Point mutations in an antibody Fv against a bacterial response regulator

The target was a bacterial response regulator transcription factor, possibly a single domain of it: MLQSDPRSIIYIEDDQEMIDLVAMILSRRGYEVKGIQGGRAGLSAIIDEKPDLILLDLMMPDIDGWDIFQQIRSRAETSAIPVIIITAKAQAIDKVLGLHIAKANDYICKPFRPQELLDSIDKVLRPGLAA

The starting Fv, with each chain numbered sequentially, was: VH: QVQLVQSGAEVKKPGASVKVSCKGSGYNFEWYYIHWVRQAPGQRLEWIGEILLAFRKTKYNQKFKGRVTLTVDISASTAYMELSSLRSEDTAVYYCARSEMLALPPQLDIWGQGTLVTVSS VL: DVVMTQSPLSLPVTPGEPASISCRSSQSLLSSFGYNYLNWYLQKPGQSPQLLIYGASNRASGVPDRFSGSGSGTDFTLKISRVEAEDVGVYYCMQTLETPYTFGQGTKVEIK

Predicted structure:
Amino acid sequence: MLQSDPRSIIYIEDDQEMIDLVAMILSRRGYEVKGIQGGRAGLSAIIDEKPDLILLDLMMPDIDGWDIFQQIRSRAETSAIPVIIITAKAQAIDKVLGLHIAKANDYICKPFRPQELLDSIDKVLRPGLAA
Amino acid sequence: QVQLVQSGAEVKKPGASVKVSCKGSGYNFEWYYIHWVRQAPGQRLEWIGEILLAFRKTKYNQKFKGRVTLTVDISASTAYMELSSLRSEDTAVYYCARSEMLALPPQLDIWGQGTLVTVSS
Amino acid sequence: DVVMTQSPLSLPVTPGEPASISCRSSQSLLSSFGYNYLNWYLQKPGQSPQLLIYGASNRASGVPDRFSGSGSGTDFTLKISRVEAEDVGVYYCMQTLETPYTFGQGTKVEIK
Repeated sequence: MLQSDPRSIIYIEDDQEMIDLVAMILSRRGYEVKGIQGGRAGLSAIIDEKPDLILLDLMMPDIDGWDIFQQIRSRAETSAIPVIIITAKAQAIDKVLGLHIAKANDYICKPFRPQELLDSIDKVLRPGLAA
Repeated sequence: QVQLVQSGAEVKKPGASVKVSCKGSGYNFEWYYIHWVRQAPGQRLEWIGEILLAFRKTKYNQKFKGRVTLTVDISASTAYMELSSLRSEDTAVYYCARSEMLALPPQLDIWGQGTLVTVSS
Repeated sequence: DVVMTQSPLSLPVTPGEPASISCRSSQSLLSSFGYNYLNWYLQKPGQSPQLLIYGASNRASGVPDRFSGSGSGTDFTLKISRVEAEDVGVYYCMQTLETPYTFGQGTKVEIK
């Protein structure tokens, strides 16, 4: 395999407009973003494609986003893939942190600025270079 | 001290064009939409269009399609609205307003001071 | 285009009393994610509009807690629990579900 520095990202988000905007931002940094509506479809794609990074919105109508996260972490083939949680519910983030339930690599509350997303991704994917 | 500052009032004749500027300061200008909204005397607010500044991606109210052009100079942190073929009913105060690119639903959270455009013969 | 209808169009109030403004849309503004694409603005005399409420019920930064928004789908309400003199002006609802974004007619709130 020719080795480049591919930065494949799966973004699980039910709002297509948000998918499109995030993909536009991240493409300026050379990331290849696949947005997937639906938590179950997103999980299937993660298992099949094993991206370099997962962006996971907790607010999905078909399945609890925390259940998706737990399934990612429970599978040996996906458990090491970095996950950034993105959600409109700051209280849901506070609950997770207070309960010590999940060890996502970072958490972002909507609304967020493009630079916040870029900084979080850099921190998670390139911690030595981000320093 | 986030603000949008617009160019001064204009008086135009029917058939002319006007170009209104909107300069942003105190924030990262390119990661925002700039919306243009007008208010004719005694009328409701009317959305003209938007431009996603970093990508120069525009959407227009079809009522103005063909007569309005939205542009940006990122290096000057300035957005522009040009309205052509002016008519007396285009007399209004023209506002610019920003919204964060990733804030859904859109929120026009900061507005310029408005620019009065008067179209009279 | 989505039609936004406000009532009343004029609302004289006594300081310290509550006020309520209704906004109705010609189609549902509720997304499948539970977001309502409805904002409220106040335009004080001689000023630009200012954001009060976004997403039907969320107060914008710096907006006093006497302002509250409620409703979902097609019917929305802005309430002012105790009107103050600084609250006079024209209140607009705005839908941001689809372009062109559209505003209600405005409700003029004034001290009687």

All structures and binding effects described here were computed, and none was measured.

1. Heavy Phe55→Trp was expected to reduce affinity relative to the starting design, the first parent sequence. In CDR-H2, the phenyl ring had rested against target Met24 and Arg28, one helical turn apart. The mutant could not be placed reliably on the target, so it was only an inference that the larger indole fitted this surface less well. Phe stayed.

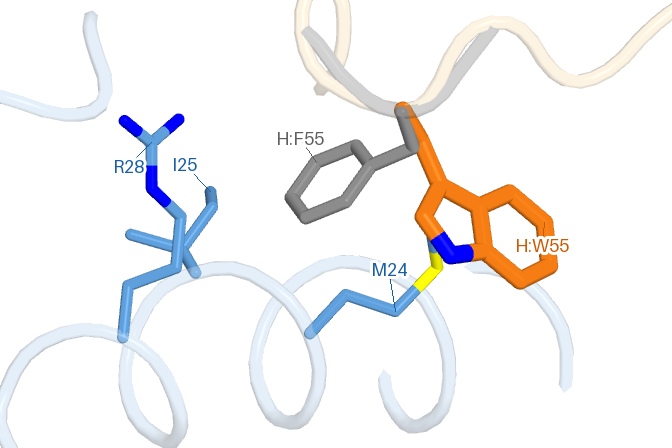
Heavy Phe55→Trp laid onto the parent's pose near target Met24, Ile25 and Arg28, with the old side chain gray, the new one orange and target residues blue. Throughout, dashed lines are the polar contacts of just the one model drawn; only those that persist from model to model count as bonds in the text.

2. Heavy Met101→Ile was predicted to destabilize the complex severely and was dropped. This CDR-H3 methionine had lain against target Leu21 and Ile25, a hydrophobic patch on a helix. No dependable binding geometry emerged with Ile. A shorter side chain that branches beside the backbone may lack the reach and flexibility of Met.

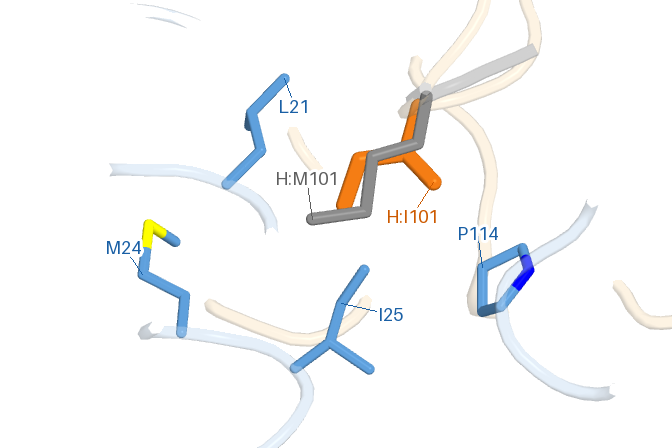
Heavy Met101→Ile beside target Leu21, Met24, Ile25 and Pro114.

3. Heavy Leu102→Ile was expected to reduce affinity sharply. From CDR-H3, the leucine had nestled among target Met18, Leu21, Ile25, Phe112 and Pro114, whereas the position of Ile was uncertain. Since the two are isomers, the result suggested that this hydrophobic pocket selected for shape. Leu was kept.

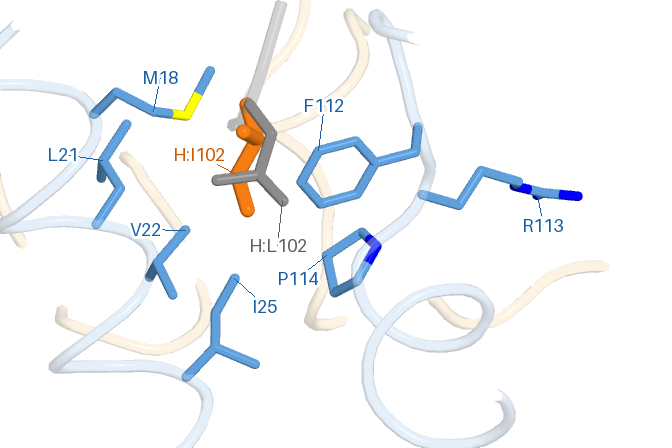
Heavy Leu102→Ile among target Met18, Leu21, Ile25, Phe112 and Pro114.

4. Heavy Glu100→Asp was predicted to destabilize the complex greatly, so the parent sequence stood. The CDR-H3 glutamate had formed a salt bridge with target Arg113. Asp keeps the charge but is one methylene shorter and may have fallen short of the arginine, although the mutant's model was too uncertain to show this.

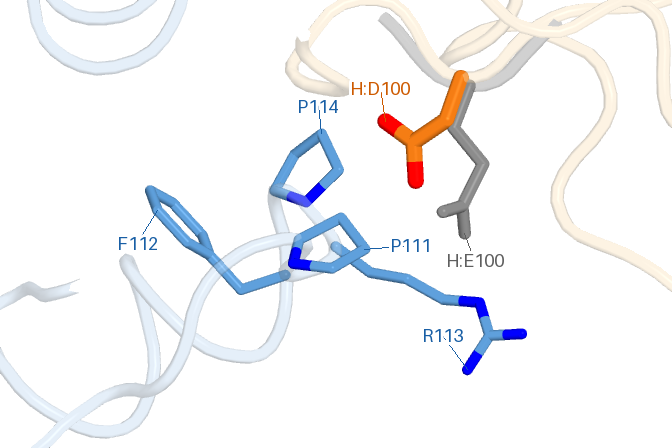
Heavy Glu100→Asp superimposed on the parent's pose, with target Pro111, Phe112, Arg113 and Pro114.

5. Heavy Tyr33→Val, in CDR-H1, was expected to reduce affinity and was set aside. The tyrosine had only grazed target Leu21, and the mutant had no well-defined placement. So slight a contact did not explain the loss.

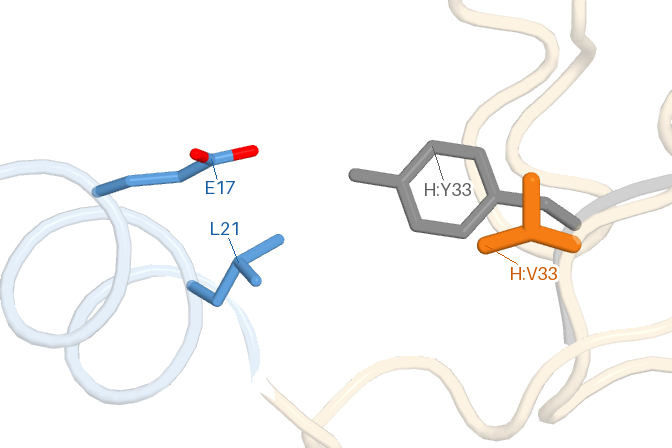
Heavy Tyr33→Val near target Glu17 and Leu21.

6. Heavy Phe55→Tyr was predicted to be strongly destabilizing to the complex. The ring's packing against target Met24 and Arg28 gave way to an unresolved binding mode. Tyr and Trp both add bulk and a polar group, so the site appeared to prefer the plain phenyl ring, which was retained.

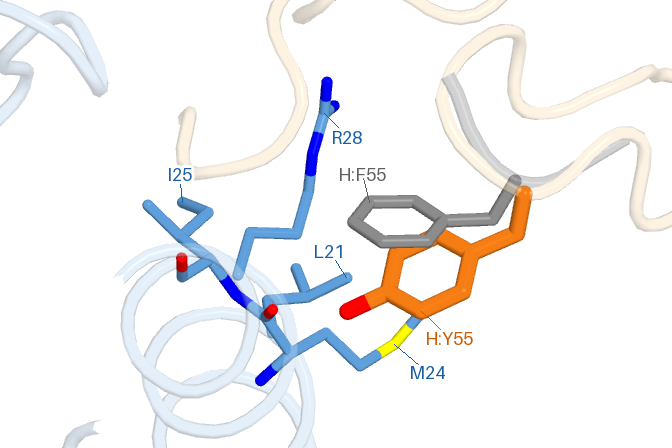
Heavy Phe55→Tyr overlaid on the parent's pose beside target Leu21, Met24, Ile25 and Arg28.

7. Heavy Tyr33→Leu was expected to reduce affinity substantially and was discarded. The parent's faint contact with target Leu21 again offered little explanation, and the new contacts could not be assigned. With both aliphatic replacements faring poorly, the aromatic ring may have been supporting the neighboring binding loops.

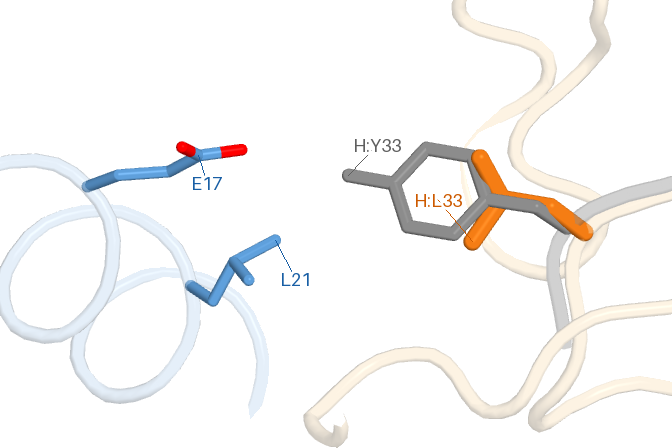
Heavy Tyr33→Leu with target Glu17 and Leu21.

8. Heavy Leu102→Tyr was predicted to destabilize the complex markedly. Leu had occupied the pocket between target Met18, Leu21 and Ile25 on one side and target Phe112 and Pro114 on the other, while Tyr yielded no trustworthy arrangement. A rigid ring with a hydroxyl was plausibly too large or too polar for a site that had not tolerated even Ile. Leu remained.

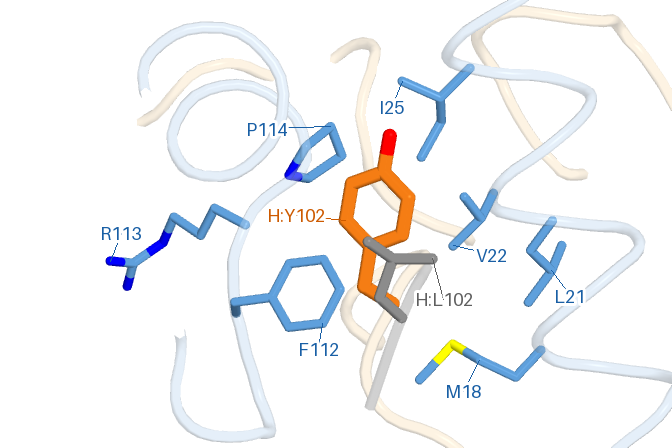
Heavy Leu102→Tyr laid onto the parent's pose among target Met18, Leu21, Ile25, Phe112 and Pro114.

9. Heavy Met101→Val was expected to reduce affinity by a wide margin and was not kept. Where Met had covered target Leu21 and Ile25, Val could not be located with confidence. It is branched like Ile and smaller still, consistent with a need for reach at this position.

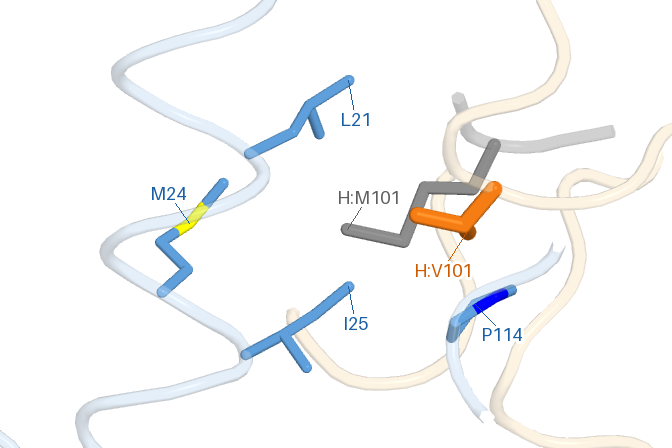
Heavy Met101→Val near target Leu21, Met24, Ile25 and Pro114.

10. Heavy Leu52→Ile, in CDR-H2, was predicted to destabilize the complex, leaving the parent sequence unchanged. Leu had merely brushed target Leu21 and Met24, and the mutant's orientation was unclear. The contacts gave no clear cause, though moving the branch toward the backbone might have disturbed the loop.

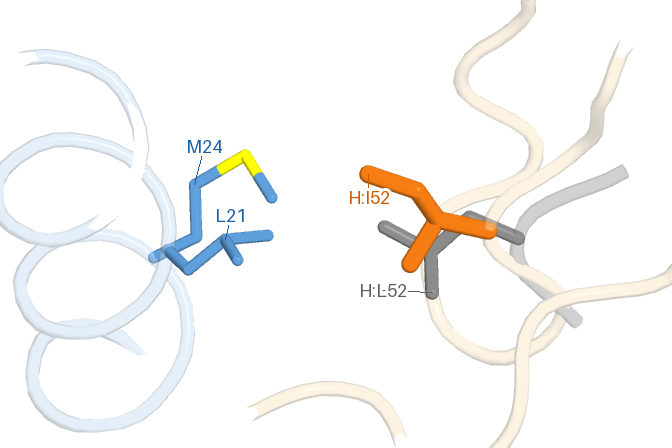
Heavy Leu52→Ile next to target Leu21 and Met24.

11. Heavy Met101→Leu was expected to reduce affinity greatly. No reliable contacts replaced those with target Leu21 and Ile25. Leu is close to Met in volume, so hydrophobic bulk alone seemed insufficient. All three branched replacements pointed to a preference for a long, flexible, unbranched chain, and Met stayed.

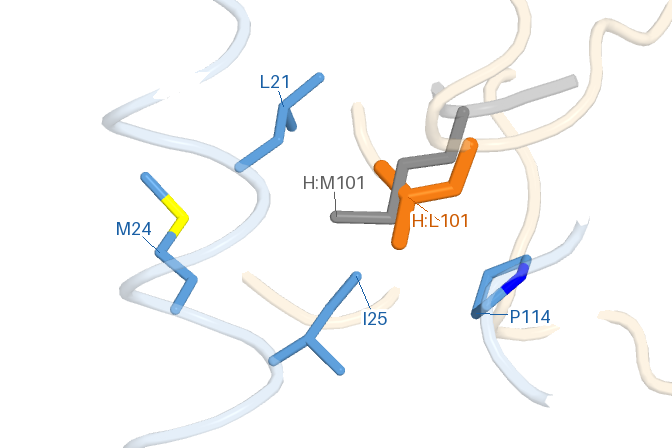
Heavy Met101→Leu with target Leu21, Met24, Ile25 and Pro114.

12. Light Phe33→Ser was predicted to stabilize the complex greatly, and this mutant became the parent sequence. In CDR-L1, Phe had pressed against target Asp14 and Asp15, which Ser touched only lightly. Elsewhere, heavy Phe55 gained contact with target Ile25, and heavy Leu102 lost contact with target Met18. Covering carboxylates with a nonpolar ring displaces water without replacing its hydrogen bonds, so a small polar residue probably suited this acidic patch better.

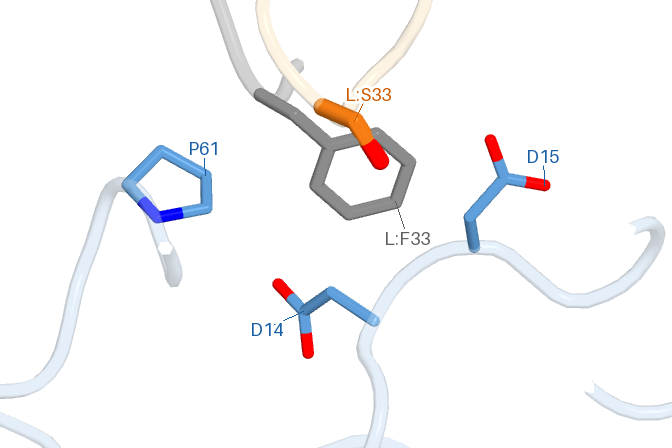
Light Phe33→Ser beside target Asp14, Asp15 and Pro61.

13. Light Ser32→His was expected to leave affinity about the same as in the new parent sequence. This CDR-L1 serine had made no consistent contact with the target, and His just reached target Asp14. That glancing touch apparently added little, and the mutation was not carried forward.

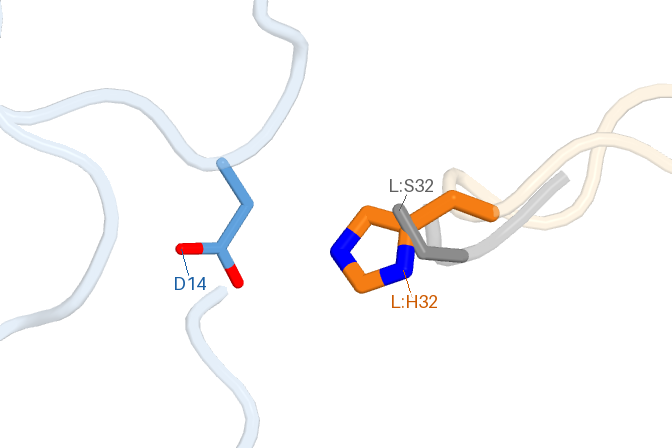
Light Ser32→His near target Asp14.

14. Light Tyr35→Lys was expected to enhance affinity and joined light Ser33 in the parent sequence. The CDR-L1 tyrosine had lacked a steady partner on the target, whereas Lys formed a salt bridge with target Asp15. Light Tyr37 also gained a hydrogen bond to target Glu17. The benefit likely came from placing a flexible, positively charged side chain beside an acidic loop.

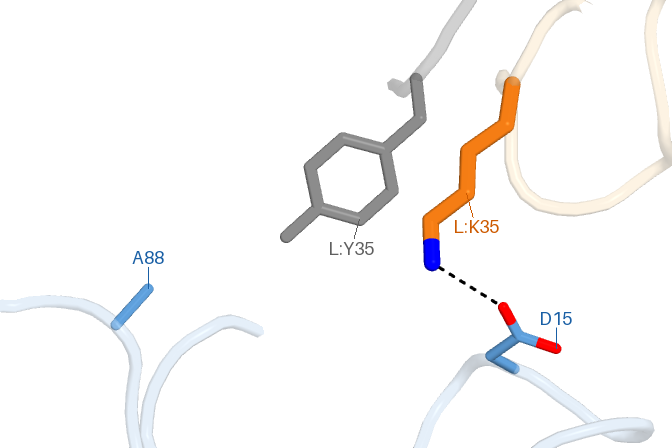
Light Tyr35→Lys with target Asp15 and Ala88.

15. Heavy Leu52→Val was predicted to destabilize the complex severely and was rejected. In this parent sequence Leu had skimmed target Met24, while Val made no persistent target contact. Heavy Glu30 regained a salt bridge with target Arg28, seen also in the starting design, but this evidently did not compensate. The lost contact seemed too small to explain the result. As with Ile, branching near the backbone may have altered how CDR-H2 sat.

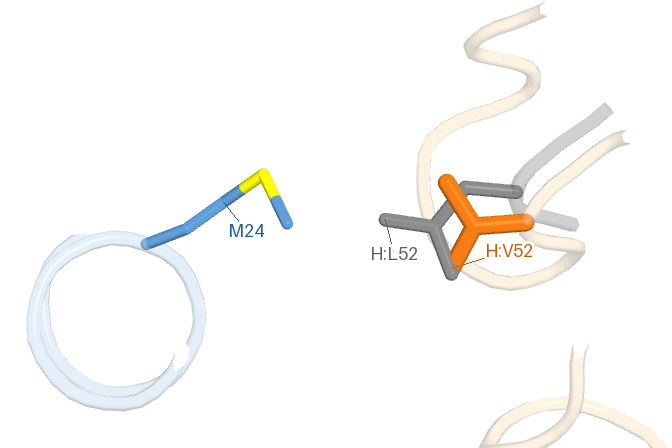
Heavy Leu52→Val beside target Met24.

The best design overall combined light Phe33→Ser and light Tyr35→Lys with the unchanged heavy chain: VH: QVQLVQSGAEVKKPGASVKVSCKGSGYNFEWYYIHWVRQAPGQRLEWIGEILLAFRKTKYNQKFKGRVTLTVDISASTAYMELSSLRSEDTAVYYCARSEMLALPPQLDIWGQGTLVTVSS VL: DVVMTQSPLSLPVTPGEPASISCRSSQSLLSSSGKNYLNWYLQKPGQSPQLLIYGASNRASGVPDRFSGSGSGTDFTLKISRVEAEDVGVYYCMQTLETPYTFGQGTKVEIK

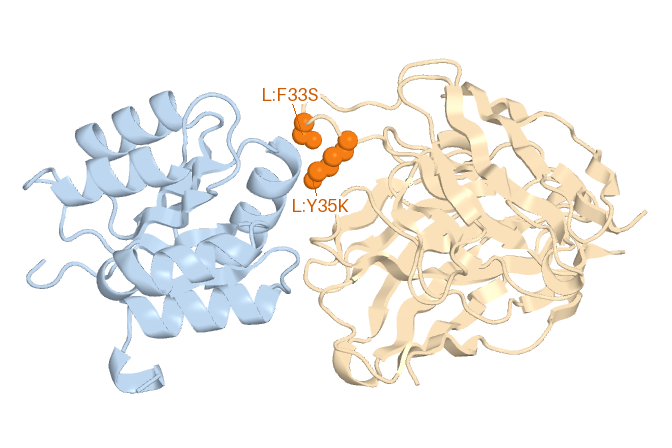
The whole final complex, with the target pale blue, the binder pale orange and the side chains that differ from the start as orange spheres.

Together, these mutations were expected to enhance affinity greatly over the start, although the modelled interface was only moderately confident.

The predictions favored a closely fitted hydrophobic core from the heavy chain. In the final model, heavy Leu102 contacted target Met18 again, along with target Leu21, Ile25, Phe112 and Pro114. Heavy Met101 laid its unbranched chain over target Leu21 and Ile25, and heavy Phe55 set its plain ring against target Met24, Ile25 and Arg28. Several untested positions added contacts: heavy Trp31 with target Ile25 and Pro114, heavy Leu104 with target Glu17, Met18 and Leu21, and the heavy Ala54 backbone through a hydrogen bond to target Arg28.

At the target's acidic edge, the predictions favored polar and positive side chains. In the final model, the small light Ser33 hydrogen-bonded to target Asp15, light Lys35 paired with the same carboxylate, and light Tyr37 hydrogen-bonded to target Glu17.

The predictions also favored keeping heavy Tyr33 and Leu52 despite their slight contacts, and heavy Glu100, although its salt bridge was not among the final contacts. They argued against a bulky nonpolar ring at light position 33, branched residues at heavy position 101, larger rings at heavy position 55, and reshaping or enlarging heavy Leu102.